Side-chain replacements in a nanobody modelled against an IPT/TIG domain protein

The target is an IPT/TIG domain-containing protein from an Acidobacteriota bacterium, and the sequence used may be just one domain of it. The site is a surface of strands and loops bordered by a short helix. All structures and outcomes here come from computation, and none has been measured in a laboratory.

Target sequence: MRFTGLPLAIVLTVGCGAGNHDPKTTFGTSFTPPALMELSPHTVPVNSVPFTMTVMGANFRADAVVFWNDIPQSTRFISSTQLQVVLTDADLMQFGLAHVFVRTGGQNSNTINFDVTAQ

Starting nanobody: QVQLQESGGGLVQAGGSLRLSCAASGSISDDYMITWYRQAPGKQREWVATMFGDGRKFYASSVEGRFTLSRDNAKNTVYLQMNSLKPEDTAVYYCNLFQGFRQYWGQGTQVTVSS

Co-folded model of the target and the binder:
């Protein structure tokens, strides 16, 4: 039994409960919103070369897309807890905080900031 | 290598429609990402819309509901149908292909929306 039920309140708070209480019939969207927990790396200098960032979290589905400052990024689904994202030179040309979230199953995760530092 | 060619730009009155094409020549993988950007004179490049090889589509809030992505895989072409055009949509529109950790840019096509 992987996930059962619809515990929306648990998803938005620092979590109690794993899994859902009671499964419903299949919908076109997930009942459990994704959670974004960690970016690796979480900081690089401005004008760094393109690289692959690992995104750790929960409730990722195969349709997951990572957004960087509201722009969708090339995202590879690894598992329900891990994604890989390619950041390009265009993403890294401006120093400052980039807002990162995951959308999957029609729902958005919380946001974590990635720090593109001044050199 | 891949080359991209945008077409379908032009002059249109506000409220009108245009369809842009982004035609790719060369080898296209299954895991591609096609993105439309636009740039008005004196402004930074703005994201417009993105289509993934699996058919998922995403739109900037300023164009959602008015612009629609589609594709013809036999022609290796992605389309941007632009309806209800406004003067603020005036820009050079560029398509960008991302695959295999490489980006490819077209030369752009001008869209001018008169009031």
């Amino acid at each position: 039994m992987r996930f059962t039920g619809l515990p929306l309140a648990i998803v938005l708070t620092v979590g109690c409960g794993a899994g859902n209480h009671d499964p419903k019939t299949t919908f076109g969207t997930s009942f459990t919103p994704p959670a974004l927990m960690e970016l690796s790396p979480h900081t690089v200098p401005v004008n760094s070369v393109p690289f692959t960032m690992t995104v750790m979290g929960a409730n990722f589905r195969a349709d997951a897309v990572v957004f960087w400052n509201d722009i969708p990024q090339s995202t590879r689904f690894i598992s329900s807890t891990q994604l890989q994202v390619v950041l390009t030179d265009a993403d890294l040309m401006q120093f400052g905080l980039a807002h990162v979230f995951v959308r999957t199953g029609g729902q958005n995760s919380n946001t974590i900031n990635f720090d593109v530092t001044a050199q | 290598q891949v080359q991209l060619q945008e077409s379908g730009g032009g002059l249109v009155q506000a409220g009108g429609s245009l369809r842009l094409s982004c035609a790719a020549s060369g080898s296209i993988s299954d895991d591609y990402m096609i993105t439309w950007y636009r740039q008005a004179p004196g402004k930074q490049r703005e994201w417009v819309a993105t289509m993934f090889g699996d058919g998922r589509k995403f739109y900037a809030s300023s164009v959602e509901g008015r612009f629609t992505l589609s594709r013809d895989n036999a022609k290796n072409t992605v389309y941007l149908q632009m309806n209800s055009l406004k003067p603020e949509d005036t820009a050079v529109y560029y398509c960008n292909l991302f695959q295999g950790f490489r980006q490819y840019w077209g030369q752009g096509t001008q869209v001018t929306v008169s009031s």

Residues are numbered sequentially along each chain, not by an antibody convention. Each candidate carries one replacement in the binder and is compared with the current lead, initially the starting nanobody.

The first candidate changes F to L at position 58, in CDR2, where the ring rests against target F67 and P72. It is predicted to bind worse. No reliable pose emerges, so the cause is uncertain, but leucine may be a poor substitute for a flat aromatic face beside these two rings.

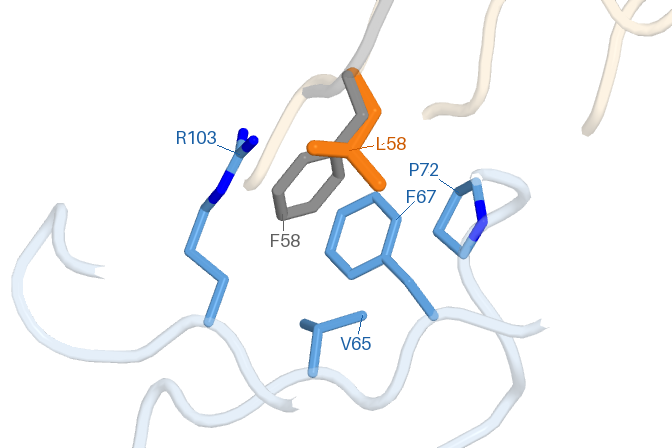
F to L at position 58, overlaid on the earlier pose near target V65, F67 and P72, with the old side chain gray, the new one orange and target residues blue. Each close-up shows one of several predicted models, with close polar atoms joined by dashes; the text follows the consensus of the predictions, so the two can differ.

In CDR1, M to D at position 33 replaces a side chain that lies against target S74. This candidate is predicted to bind better and becomes the current lead. D33 hydrogen-bonds to S74, suggesting that this hydroxyl is better served by a polar partner. The pose also shifts: binder F52 reaches target Q73, F101 reaches Q84, and Q103 bonds to the V86 backbone, while binder T50 loosens from P72.

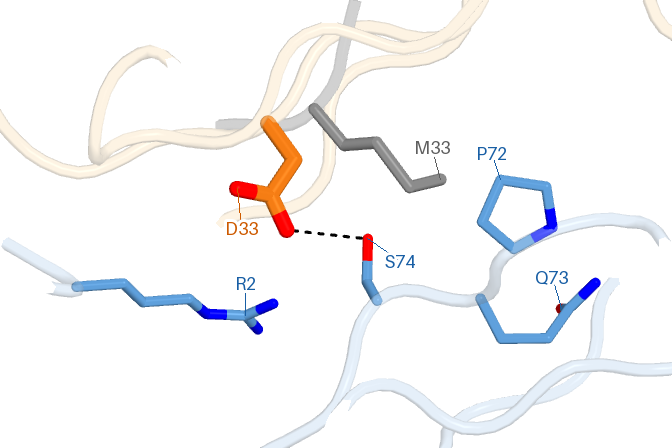
M to D at position 33, with target P72, Q73 and S74.

Next comes F to Y at position 52, a CDR2 residue in contact with target V65, P72 and Q73. Predicted binding is far worse, and the complex cannot be placed with confidence. The added hydroxyl may find neither room nor a partner on this partly nonpolar patch.

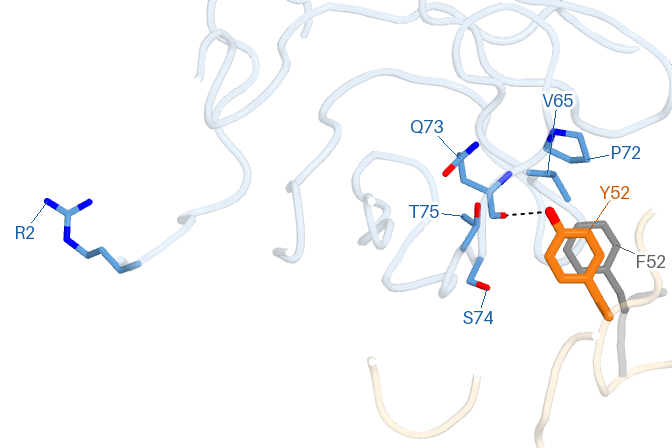
F to Y at position 52, with target V65, P72, Q73 and S74.

In CDR3, Q to E at position 103 alters a residue that touches target V86 and T88 and hydrogen-bonds to the V86 backbone. The candidate is predicted to bind far worse and has no dependable pose. Glutamate lacks the amide hydrogen-bond donor, and its charge may be repelled by nearby target D89.

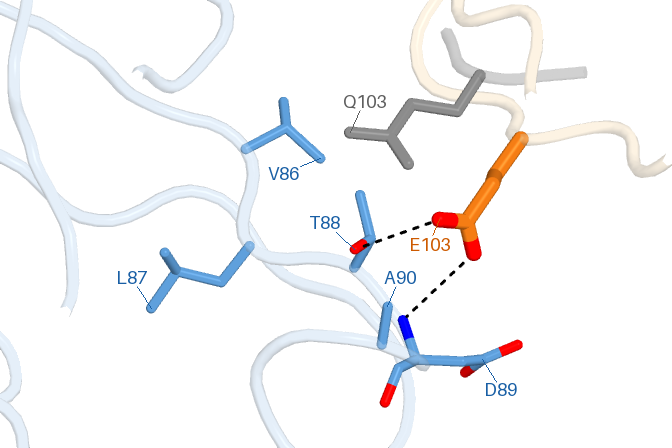
Q to E at position 103, with target V86, T88 and D89.

With D to T at position 33, the side chain being replaced is the one bonded to target S74. The prediction is for much worse binding. Threonine only grazes S74, and in CDR3, F101 loses target Q84 and Q103 loses V86. Polarity alone seems insufficient, perhaps because the branched threonine cannot match the carboxylate's reach.

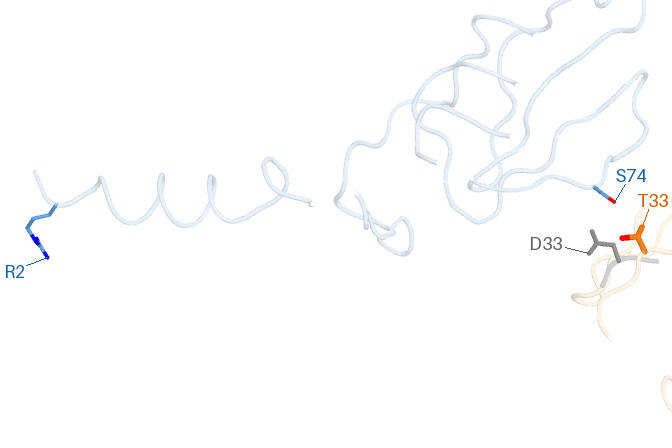
D to T at position 33, with target R2 and S74.

Another candidate changes D to L at position 54, a CDR2 residue that just brushes target R2. It is predicted to bind far worse, with no trustworthy pose. So faint a contact does not explain this, though aspartate may support the loop's turn or offer a useful charge near R2.

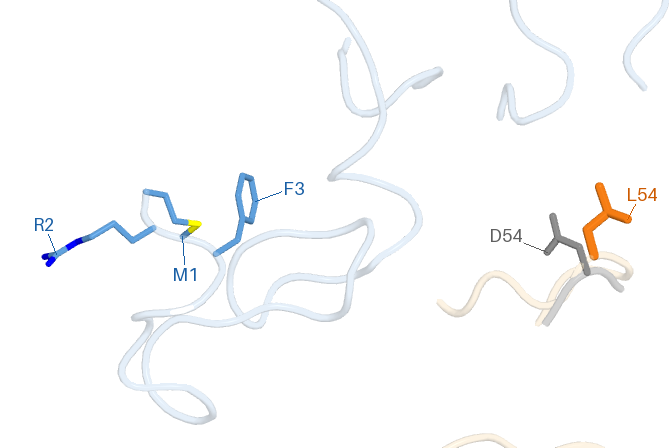
D to L at position 54, with target M1, R2 and F3.

Q to D at position 103 returns to the glutamine that meets target T88 and bonds to the V86 backbone. Binding is expected to be far worse, and again no pose is convincing. Two acids of different length now fare alike, which points to negative charge near target D89 as a likely problem.

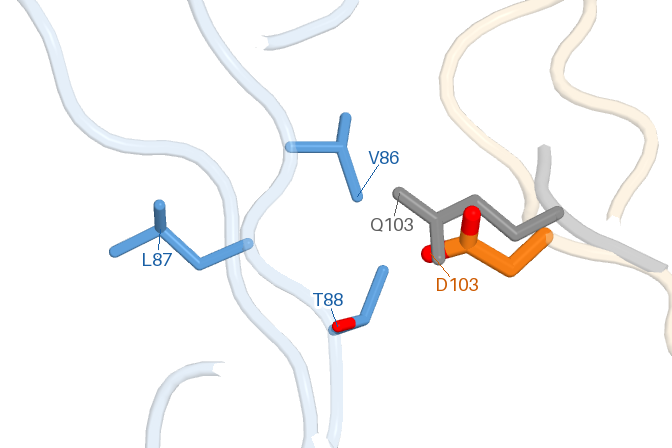
Q to D at position 103, overlaid on the earlier pose beside target V86, L87 and T88.

In CDR2, T to I at position 50 replaces a residue at the edge of contact with target P72. This candidate is predicted to bind about as well as the current lead, which is retained. Isoleucine does settle against P72, but the pose moves and binder Q44 loses a hydrogen bond to target Q94. The gain and loss may cancel.

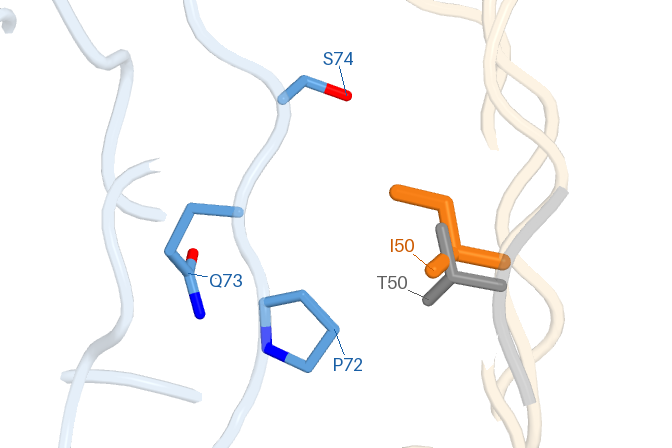
T to I at position 50, with target P72, Q73 and S74.

The replacement R to L at position 56 concerns a CDR2 arginine that lies against target D63 and hydrogen-bonds to its backbone. Modelled binding becomes far worse. The pose shifts and leucine keeps no stable contact, probably because it offers neither a side-chain donor nor a positive charge to this acidic loop position.

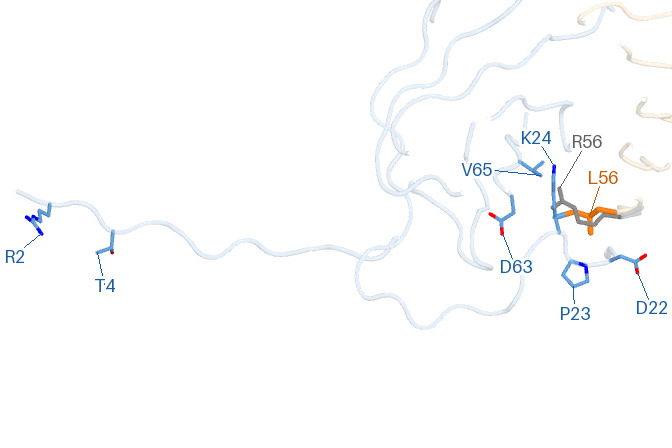
R to L at position 56, with target residues including D63 and V65.

In CDR3, F to Q at position 98 exchanges a ring that sits on target S74 and V86 for an amide. The candidate is predicted to bind better and takes over as the current lead. In a shifted pose, Q98 meets target T88, binder Q103 hydrogen-bonds to T88, and binder T50 regains P72. F101 trades target R76 and Q84 for F51, and the D33 bond to S74 drops out. Removing the ring may let CDR3 seat more comfortably, though no single contact accounts for the gain.

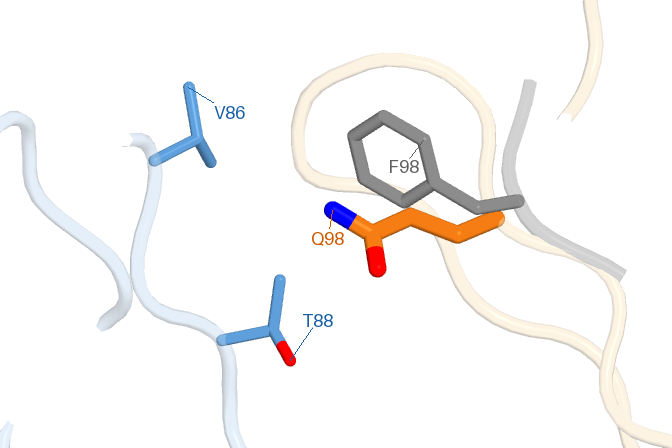
F to Q at position 98, with the old binder overlaid on the new pose beside target V86 and T88.

Q to S at position 103 shortens the side chain that now touches and hydrogen-bonds to target T88. Predicted binding is far better, making this the current lead. Serine stays against T88 and bonds to target D89. Binder W105 also bonds to D89, and Q98 to the V86 backbone. A small neutral donor plausibly suits D89, unlike the acids, and lets its neighbours draw closer.

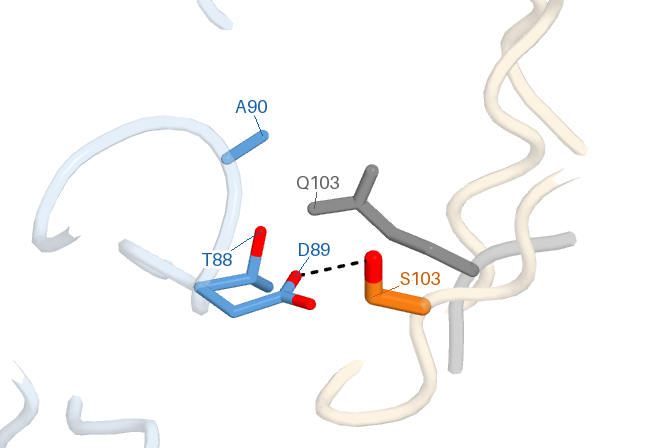
Q to S at position 103, with target T88, D89 and A90.

On this lead, R to A at position 56 replaces the arginine still bonded to the target D63 backbone. The candidate is predicted to bind far worse. Alanine has no lasting contact, and as the pose moves, binder T50 leaves P72, F52 leaves V65, and Q98 loses its V86 bond. The arginine appears to steady the whole arrangement.

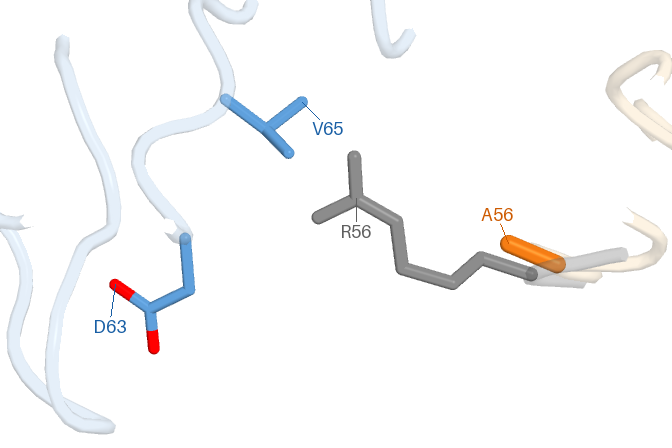
R to A at position 56, with target D63 and V65.

F to A at position 52 removes a ring that now spans target V65, P72, Q73 and S74. Much worse binding is predicted. Alanine makes no consistent contact, and binder Q98 loses its bond to V86. Together with the tyrosine result, this suggests a space that needs filling and fits phenylalanine closely.

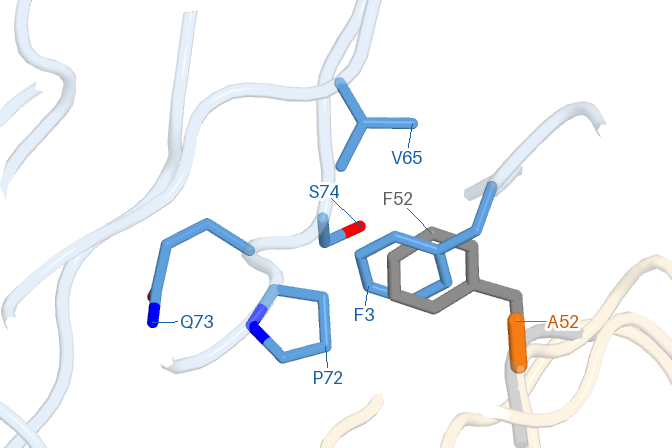
F to A at position 52, with target V65, P72, Q73 and S74.

With Q to M at position 98, the residue exchanged touches target T88 and bonds to the V86 backbone. This candidate is expected to bind far worse. Methionine keeps the T88 contact but not the bond. Although binder F101 gains target T52, binder T50 and F52 lose P72 and V65, respectively. Similar length apparently cannot make up for the missing amide.

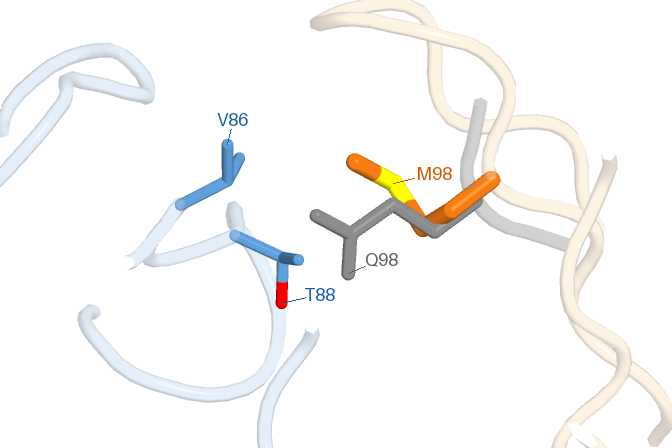
Q to M at position 98, with target V86 and T88.

Q to L at position 98 replaces the same partner of target V86 and T88. Binding is predicted to be worse. Leucine also touches T88 without bonding to the backbone, and binder S103 slips off T88. Since phenylalanine, methionine and leucine all trail glutamine, this position seems to prefer a polar side chain.

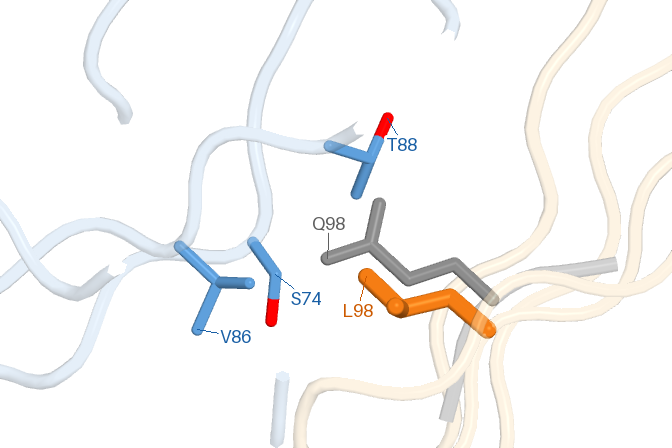
Q to L at position 98, with target S74, V86 and T88.

R to S at position 56 puts a hydroxyl in place of the arginine bonded to the target D63 backbone. The candidate is predicted to bind far worse. Serine forms no persistent contact, and binder F52 loses V65, Q98 its V86 bond, and S103 its contact with T88. In light of the leucine and alanine results, the position probably needs arginine's reach, its charge, or both.

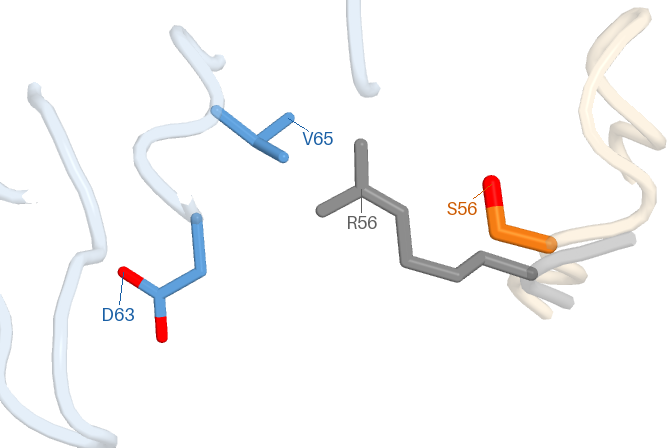
R to S at position 56, with target D63 and V65.

The best design overall carries M to D at position 33, F to Q at position 98 and Q to S at position 103. It is predicted to bind far better than the starting nanobody, with a confidently modelled interface in which D33 again bonds to target S74.

Final nanobody: QVQLQESGGGLVQAGGSLRLSCAASGSISDDYDITWYRQAPGKQREWVATMFGDGRKFYASSVEGRFTLSRDNAKNTVYLQMNSLKPEDTAVYYCNLQQGFRSYWGQGTQVTVSS

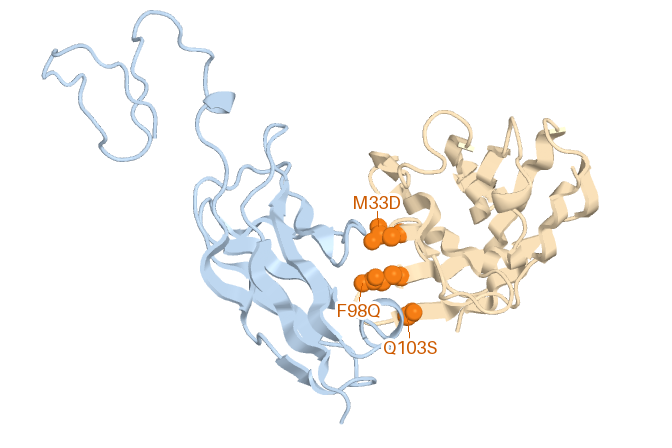
The whole final complex, with the target pale blue, the binder pale orange and the side chains that differ from the start as orange spheres.

The predictions favor a binder that combines aromatic packing with well-placed hydrogen bonds. Binder F52 and F58 cover the target surface around V65, F67 and P72, and both are best kept as phenylalanine. Binder W47 lies on target I71 and P72, and F101 on P50, F51 and V86, although neither was varied. The favored polar partners are aspartate at 33 for target S74, arginine at 56 for the D63 backbone, glutamine at 98 for the V86 backbone, and a small neutral serine at 103 for D89, which binder W105 also engages while touching A90 and M93. Position 50 tolerates threonine or isoleucine. The predictions argue against acids at 103, hydrophobic residues at 98, threonine at 33, leucine at 54 or 58, tyrosine or alanine at 52, and short or nonpolar side chains at 56.